User: The target is the bacterial large ribosomal subunit protein uL22.

Target sequence: MECKAILKHVRLSPKKIQRYLNMVRGADIEMAVAKLETKKTPAAIAIKKLINSAAAQGSGKLFVKTIFATPGPALKRMRPGPFGRANMYKRRSSHITVALSETEKKK

Starting nanobody, numbered sequentially along the chain: EVQLVESGGGLVQPGGSLTLSCAASGFDIDDYLMAWYRQAPGKKRELVAYIVASFYTEYMKSVKGRFTISRDNAKNSVYLQMNSLRAEDTAVYYCAAMAQETQKMYWGQGTLVTVSS

Backbone model:
Amino acid sequence: MECKAILKHVRLSPKKIQRYLNMVRGADIEMAVAKLETKKTPAAIAIKKLINSAAAQGSGKLFVKTIFATPGPALKRMRPGPFGRANMYKRRSSHITVALSETEKKK
Amino acid sequence: EVQLVESGGGLVQPGGSLTLSCAASGFDIDDYLMAWYRQAPGKKRELVAYIVASFYTEYMKSVKGRFTISRDNAKNSVYLQMNSLRAEDTAVYYCAAMAQETQKMYWGQGTLVTVSS
């Protein structure tokens, strides 16, 4: 079973959130939370709560398997590689999804 | 080495159904955001639907309730079930994948769907 959660309507651009996601991707939960606790921003606090919410659904050692930020209600503006900047920064909210795994993912 | 191969396009009557398939190789689709885009003649390419983290899906407004994106991890494949097709759904449909760490987009070659009486 994969522990999964979503946080909708985060009021930061996907670009600003991406730095935090990269910090925690692949890490075990304790390390991920510790890394986020060094930041005092609302985004870091929200992502920490999201990870803990997903972790509460399971037990044992868990790792951040997948974590994505997607544009909130502006579906047509999602361009992960070359972002369509004019539309993206008019919609400064995102959804963040996370899935945890008992298996450490290796790239 | 990332490859996406679409299939299942064709000619269909209005009100009909089609299932598009996207076979992926070179990566595990469970680790990517998987999406379908479409491009009608003379129009800009638009995002139709995506699935991420094996559970969260979103659809463009005009297809919600008619189209369903799904995945089969054992076959490393993504599908788009299209029901109640309309003439405005006519387009080349592209499978796409976004890498988590780089946000790089990978694209298939596309499969044509024509909805015409």

Reply: Nothing here is measured; all structures and effects on binding are computed predictions.

User: Is complex formation favoured or disfavoured by D31E in the binder's CDR1 together with Y56F in CDR2?

Reply: Binder D31 forms a salt bridge with target K105, and Y56 rests against target I6, K8 and H95. Predicted formation is essentially unaffected, so the starting design remains the current lead. E31 keeps the salt bridge and also reaches target K65, while F56 keeps the same partners, suggesting that the tyrosine hydroxyl is dispensable.

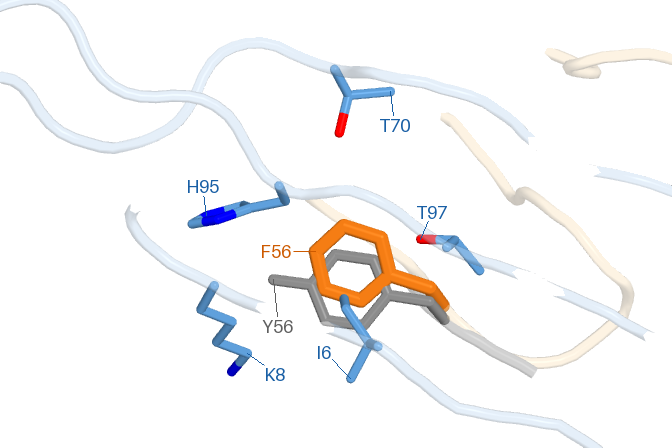
Y56F is shown with the old side chain in gray, the new one in orange, and target residues including I6, K8 and H95 in blue. Here and below, any dashes link polar atoms that lie close in one sampled model; the text counts only contacts that most of the models share.

User: How does binding shift, if at all, with M98L in CDR3?

Reply: Binder M98 lies against target F68. Predicted binding shifts downward with leucine. The mutant cannot be placed reliably on the target, so its contacts are unknown, but a branched side chain may fit the ring less well than flexible methionine.

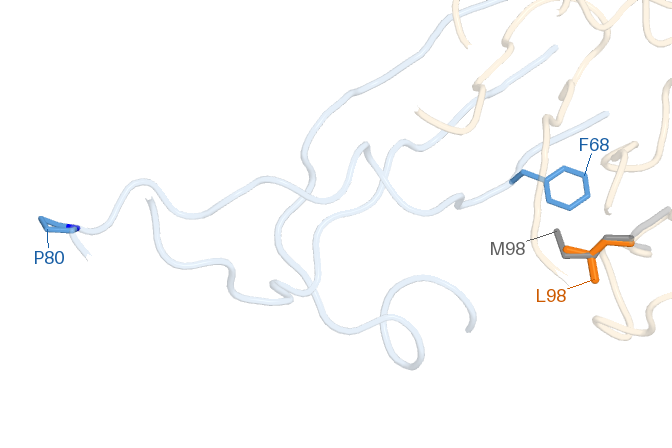
M98L is shown beside target F68 and P80.

User: Tell me if S54K in CDR2 compromises binding.

Reply: Binder S54 only grazes target K4. Predicted binding is severely compromised by the substitution. No dependable structure emerges, though a long, positive side chain could both crowd and repel the target lysine.

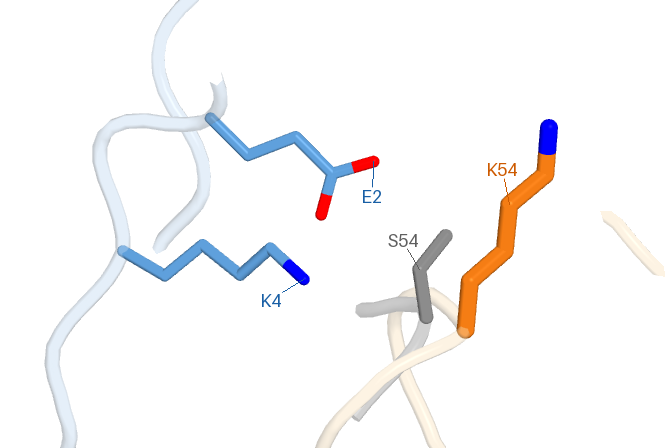
S54K is shown near target E2 and K4.

User: Is binding gained or reduced with Q100S and M105I, both in CDR3?

Reply: Binder Q100 hydrogen-bonds to target R25 and the backbone of K65 and I67, and nestles against R25, T66 and F68. Binder M105 has no lasting target contact. Predicted binding is reduced, and the mutant's placement is uncertain. Serine is probably too short to make glutamine's hydrogen bonds, although the two substitutions cannot be separated here.

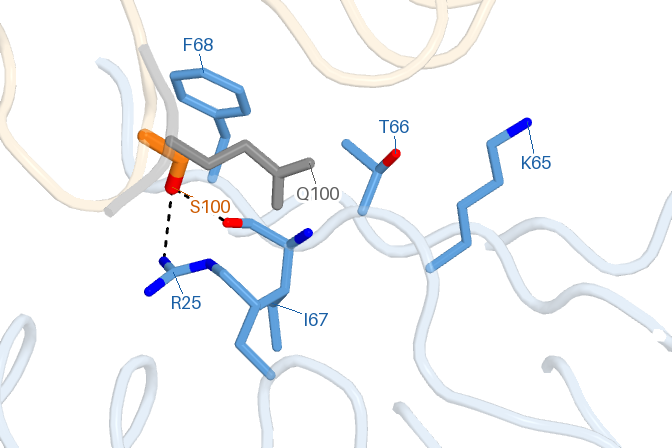
Q100S is shown with target R25 and K65 through F68.

User: Does Y56N improve binding, or is it a liability?

Reply: This removes the binder ring that lies against target I6, K8 and H95. It is predicted to be a major liability. The new contacts are unresolved, but since phenylalanine is tolerated, small, polar asparagine likely lacks the packing surface this patch needs.

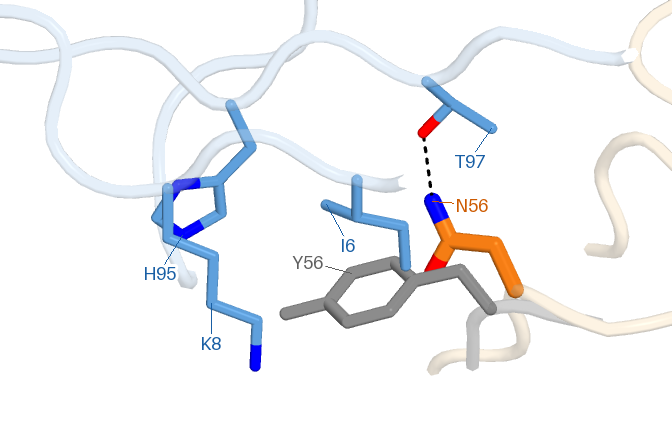
Y56N is shown among target I6, K8, H95 and T97.

User: Does Y56V with M105I cost us anything in binding?

Reply: The same binder tyrosine goes, along with the methionine that has no steady target partner. Yes, some predicted binding is lost, and the bound arrangement is unclear. Valine is hydrophobic but may be too short to replace a ring. M105I could also contribute.

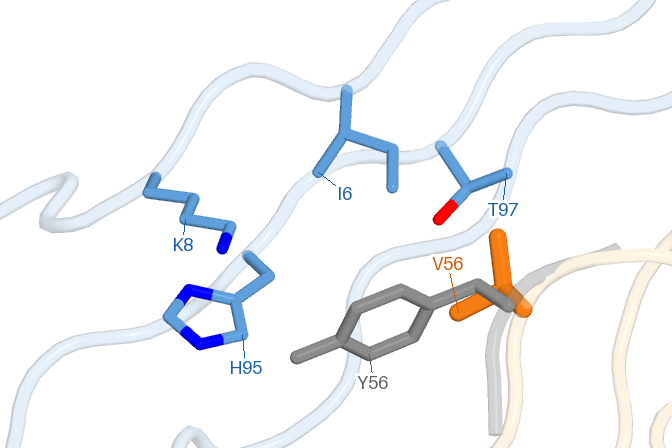
Y56V is shown against target I6, K8, H95 and T97.

User: Is complex formation favoured or disfavoured by Y50S in CDR2?

Reply: Binder Y50 hydrogen-bonds to target T70 and leans on T70 and L75. With serine, formation is predicted to be disfavoured. There is no trustworthy geometry to inspect, but so short a side chain may fail to reach target T70 and leave a gap.

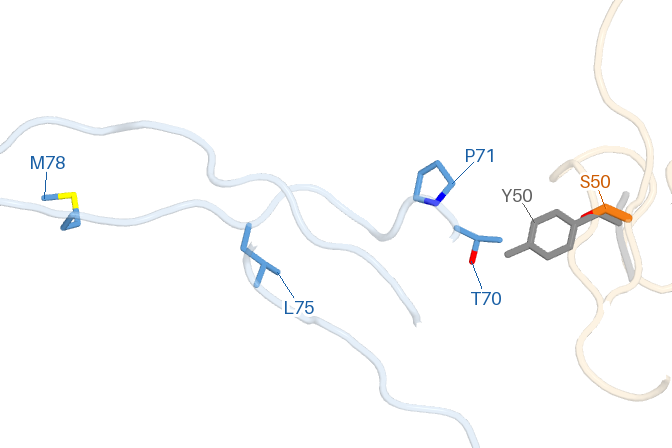
Y50S is shown with target T70, P71, L75 and M78.

User: Can you tell me whether binding shifts with Y56H?

Reply: The current lead still has Y56 against target I6, K8 and H95. Predicted binding doesn't shift appreciably, so histidine is not carried forward. H56 contacts target I6 and H95 but not K8. Hydrogen bonds appear elsewhere, from binder Y50 to the target P71 backbone, binder S54 to target K4, and binder E58 to target H95. A flat aromatic ring seems to be what the tolerated residues share.

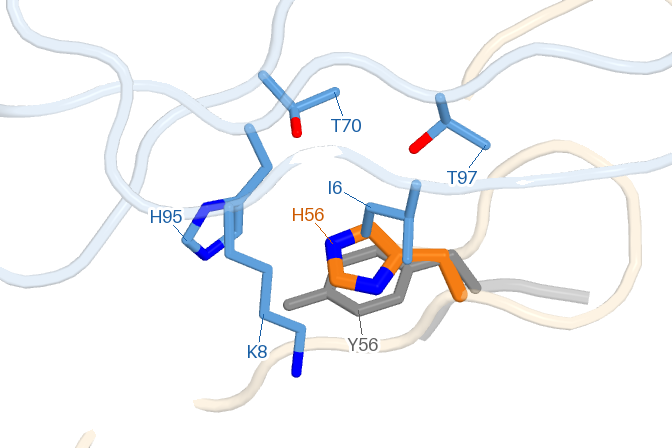
Y56H is shown with target residues including I6, K8 and H95.

User: Tell me if D30Y in CDR1 with A99R in CDR3 compromises binding.

Reply: Binder D30 makes a salt bridge with target K65, and binder A99 just brushes target F68. Yes, predicted binding is badly compromised, with no clear placement for the mutant. Tyrosine cannot keep the charge pair, and arginine may be too bulky for alanine's space. Either or both could be responsible.

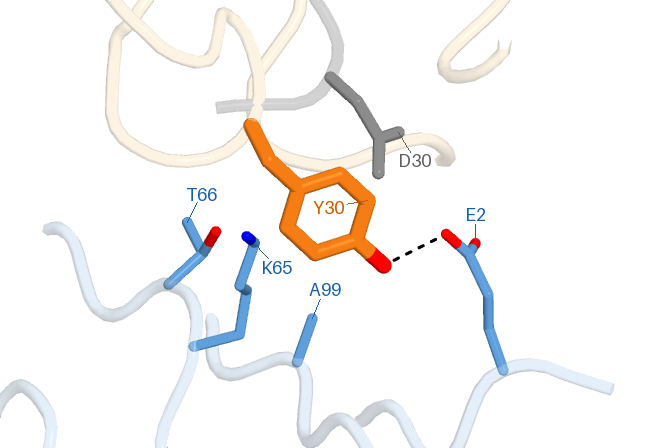
D30Y is shown near target E2, K65 and T66.

User: Is binding gained or reduced with Q100V alone?

Reply: Binder Q100 links target R25 and the K65 to F68 strand. Predicted binding is sharply reduced without it. The mutant's contacts are uncertain, but valine's side chain cannot hydrogen-bond, which suggests that the glutamine amide is an anchor.

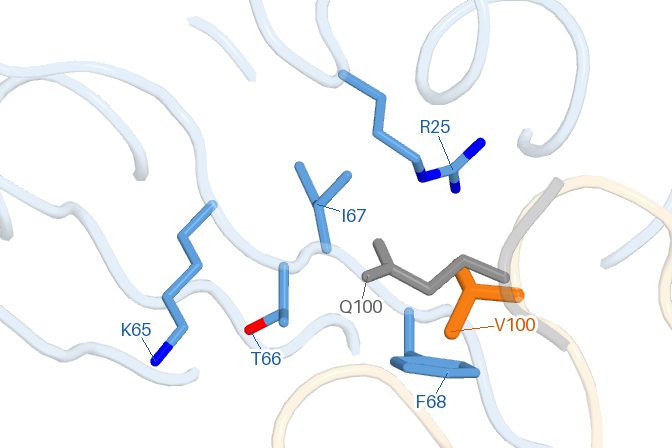
Q100V is shown laid onto the current lead's pose, beside target R25 and K65 through F68.

User: Does F55Y in CDR2 improve binding, or is it a liability?

Reply: Binder F55 covers target K4, A5, I6 and T97. The substitution is a predicted liability. No reliable complex shows why, but the added hydroxyl may lack room or become buried without a hydrogen-bond partner.

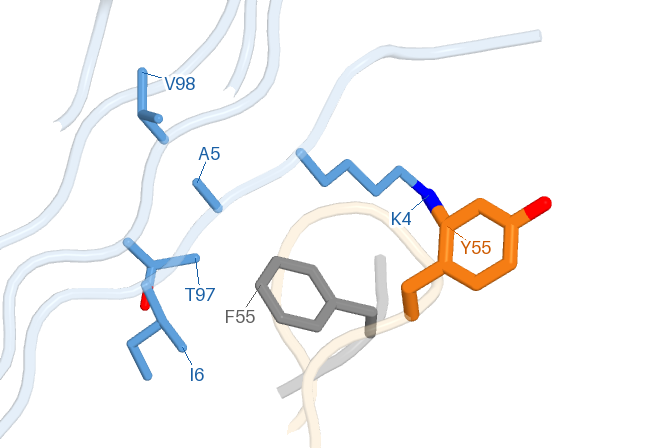
F55Y is shown among target K4, A5, I6, T97 and V98.

User: Do Q100K and E101D in CDR3 cost us anything?

Reply: Both original binder residues lie against target R25, and Q100 also hydrogen-bonds to it and to the nearby strand. Yes, the predicted loss of binding is large, and the mutant has no well-defined position. Lysine may be repelled by the target arginine, while the shorter aspartate may reach it poorly. Their shares of the loss are unknown.

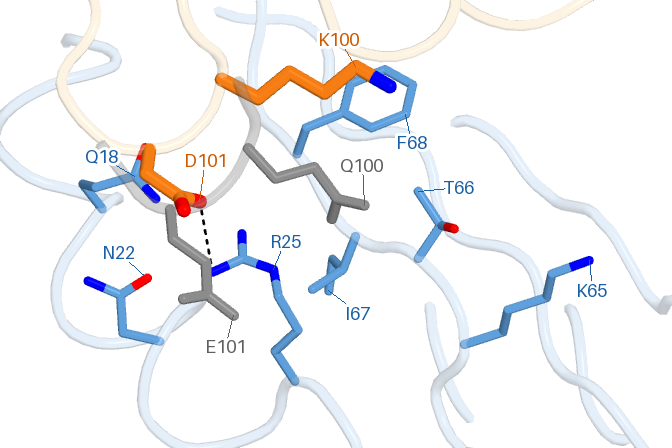
Q100K and E101D are shown with target Q18, N22, R25 and K65 through F68.

User: Is complex formation favoured or disfavoured by Q103L in CDR3?

Reply: Binder Q103 touches and hydrogen-bonds to Q18 on a target helix. Predicted formation is about the same, and the current lead stands. L103 still touches target Q18 and makes a backbone-to-backbone hydrogen bond with target A86. The binder's Q100 backbone gains a bond to target Q18, while binder D28 loses its salt bridge with target K105. These gains and losses may roughly cancel.

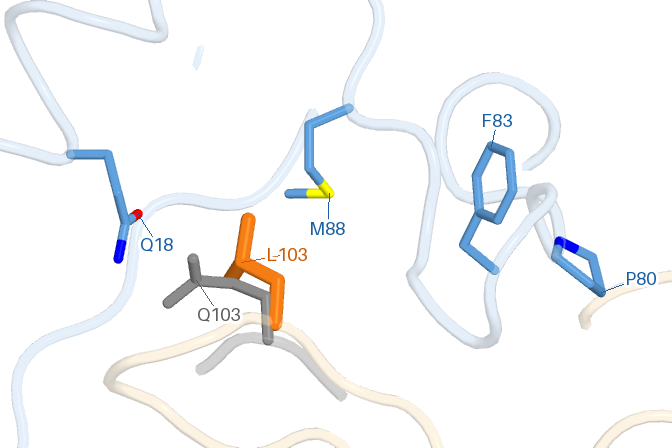
Q103L is shown with target Q18, P80, F83 and M88.

User: How does binding shift, if at all, with D31Y in CDR1 and Y59F in CDR2?

Reply: Binder D31 pairs with the charge of target K105, and binder Y59 scarcely reaches target L75. Predicted binding shifts upward, and this mutant becomes the current lead, carrying both substitutions forward.

Y31 lies against target K65 and K105, while F59 has no persistent target contact. Binder D30 now also presses against target K65, and the binder's Q100 backbone bonds to target R25, though the salt bridge from binder D28 to target K105 goes. An aromatic ring can pack along the hydrocarbon stems of lysines, which may explain the gain, but neither substitution is tested alone.

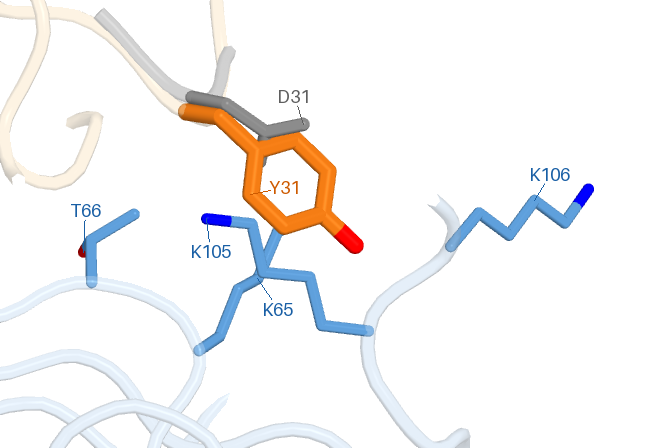
D31Y is shown beside target K65, T66, K105 and K106.

User: Tell me if Q100E compromises binding.

Reply: Binder Q100 now holds target R25 through both backbone and side chain, and still bonds to the target backbone at K65 and I67. Yes, predicted binding is heavily compromised, with no credible bound structure. Glutamate has nearly the same shape and might seem suited to an arginine, but its charged side chain cannot donate hydrogen bonds. Donation to the target backbone is therefore probably important.

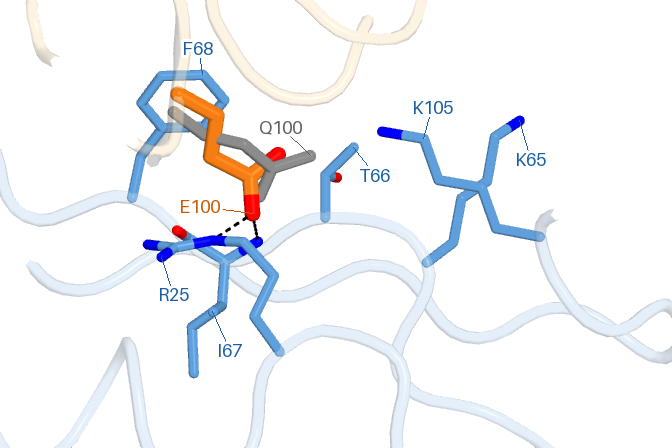
Q100E is shown with target R25, K65 through F68, and K105.

User: Is binding gained or reduced when A99P accompanies Q100E?

Reply: Binder A99 makes only glancing contact with target F68, next to Q100 and its hydrogen bonds. Predicted binding is greatly reduced, and the new contacts cannot be assigned. Q100E already gives a large predicted loss alone, so this shows only that proline, with its restricted backbone, does not rescue it.

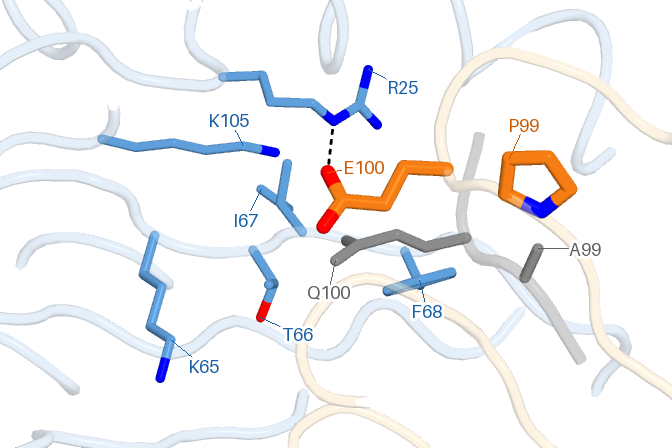
A99P and Q100E are shown near target R25, K65 through F68, and K105.

User: Does Y50Q improve binding, or is it a liability?

Reply: In the current lead, binder Y50 rests on target T70 and hydrogen-bonds to it. Glutamine greatly improves predicted binding, and this mutant becomes the current lead.

Q50 itself only skims target T70, but binder V52 now meets T70, and binder A53 settles against target F68 and T97. Packing is lost between binder D30 and target K65, binder F55 and target I6, and binder Y56 and target T97. Removing the bulky ring may let CDR2 seat more closely, with glutamine filling space that serine would leave empty. That is tentative, since Y50S is made in the starting design and Q50's own contacts do not explain the gain.

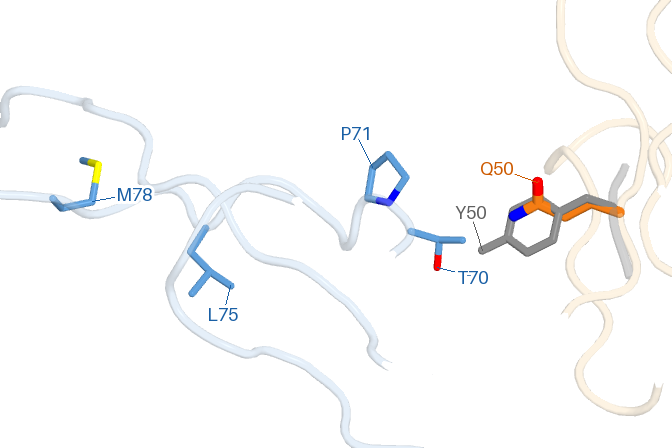
Y50Q is shown with target T70, P71, L75 and M78.

User: Does F55M with Q100W cost us anything in binding?

Reply: Binder F55 now sits on target K4, A5 and T97, and Q100 keeps its bonds to target R25 and the strand backbone. Yes, predicted binding falls steeply, so the current lead is kept. The mutant's geometry is unresolved. Tryptophan probably cannot fit or bond as glutamine does, and methionine gives up a flat ring, but the effects are not separated.

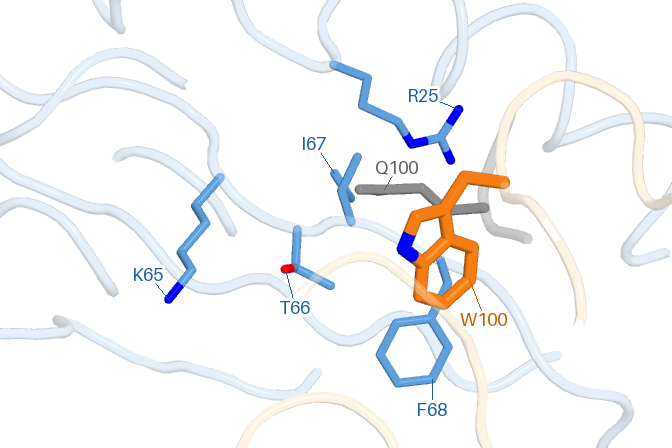
Q100W is shown beside target R25 and K65 through F68.

User: Which design comes out best overall?

Reply: The one carrying D31Y, Y50Q and Y59F. It is predicted to bind far better than the starting design, with moderate confidence in the modelled interface.

Its sequence is: EVQLVESGGGLVQPGGSLTLSCAASGFDIDYYLMAWYRQAPGKKRELVAQIVASFYTEFMKSVKGRFTISRDNAKNSVYLQMNSLRAEDTAVYYCAAMAQETQKMYWGQGTLVTVSS

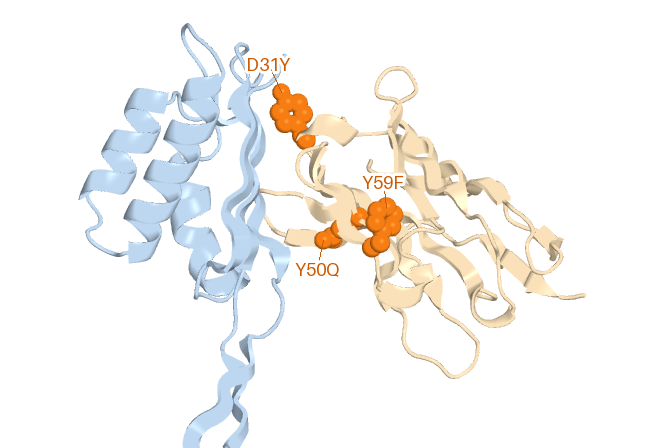
The whole final complex is shown with the target in pale blue, the binder in pale orange, and the side chains changed by D31Y, Y50Q and Y59F as orange spheres.

User: What does this target want from a binder?

Reply: The predictions most consistently favour glutamine at binder position 100, where a neutral amide can bond to target R25 and the backbone of K65 and I67. They favour hydrophobic packing around target F68 and T97, supplied by binder L33, V52, A53 and M98, along with phenylalanine at 55 and an aromatic ring at 56 against the target's K4 to K8 stretch. At binder position 50, glutamine is preferred to tyrosine. Near target K65 and K105, the best design has binder D30 for a salt bridge and Y31 for packing, though Y31's benefit is seen only together with F59. Binder position 103 accepts glutamine or leucine.

In the binder, the predictions argue against replacing Q100, even with glutamate, and against lysine at 54, tyrosine at 55, loss of the ring at 56, serine at 50, leucine at 98, and D30Y combined with A99R.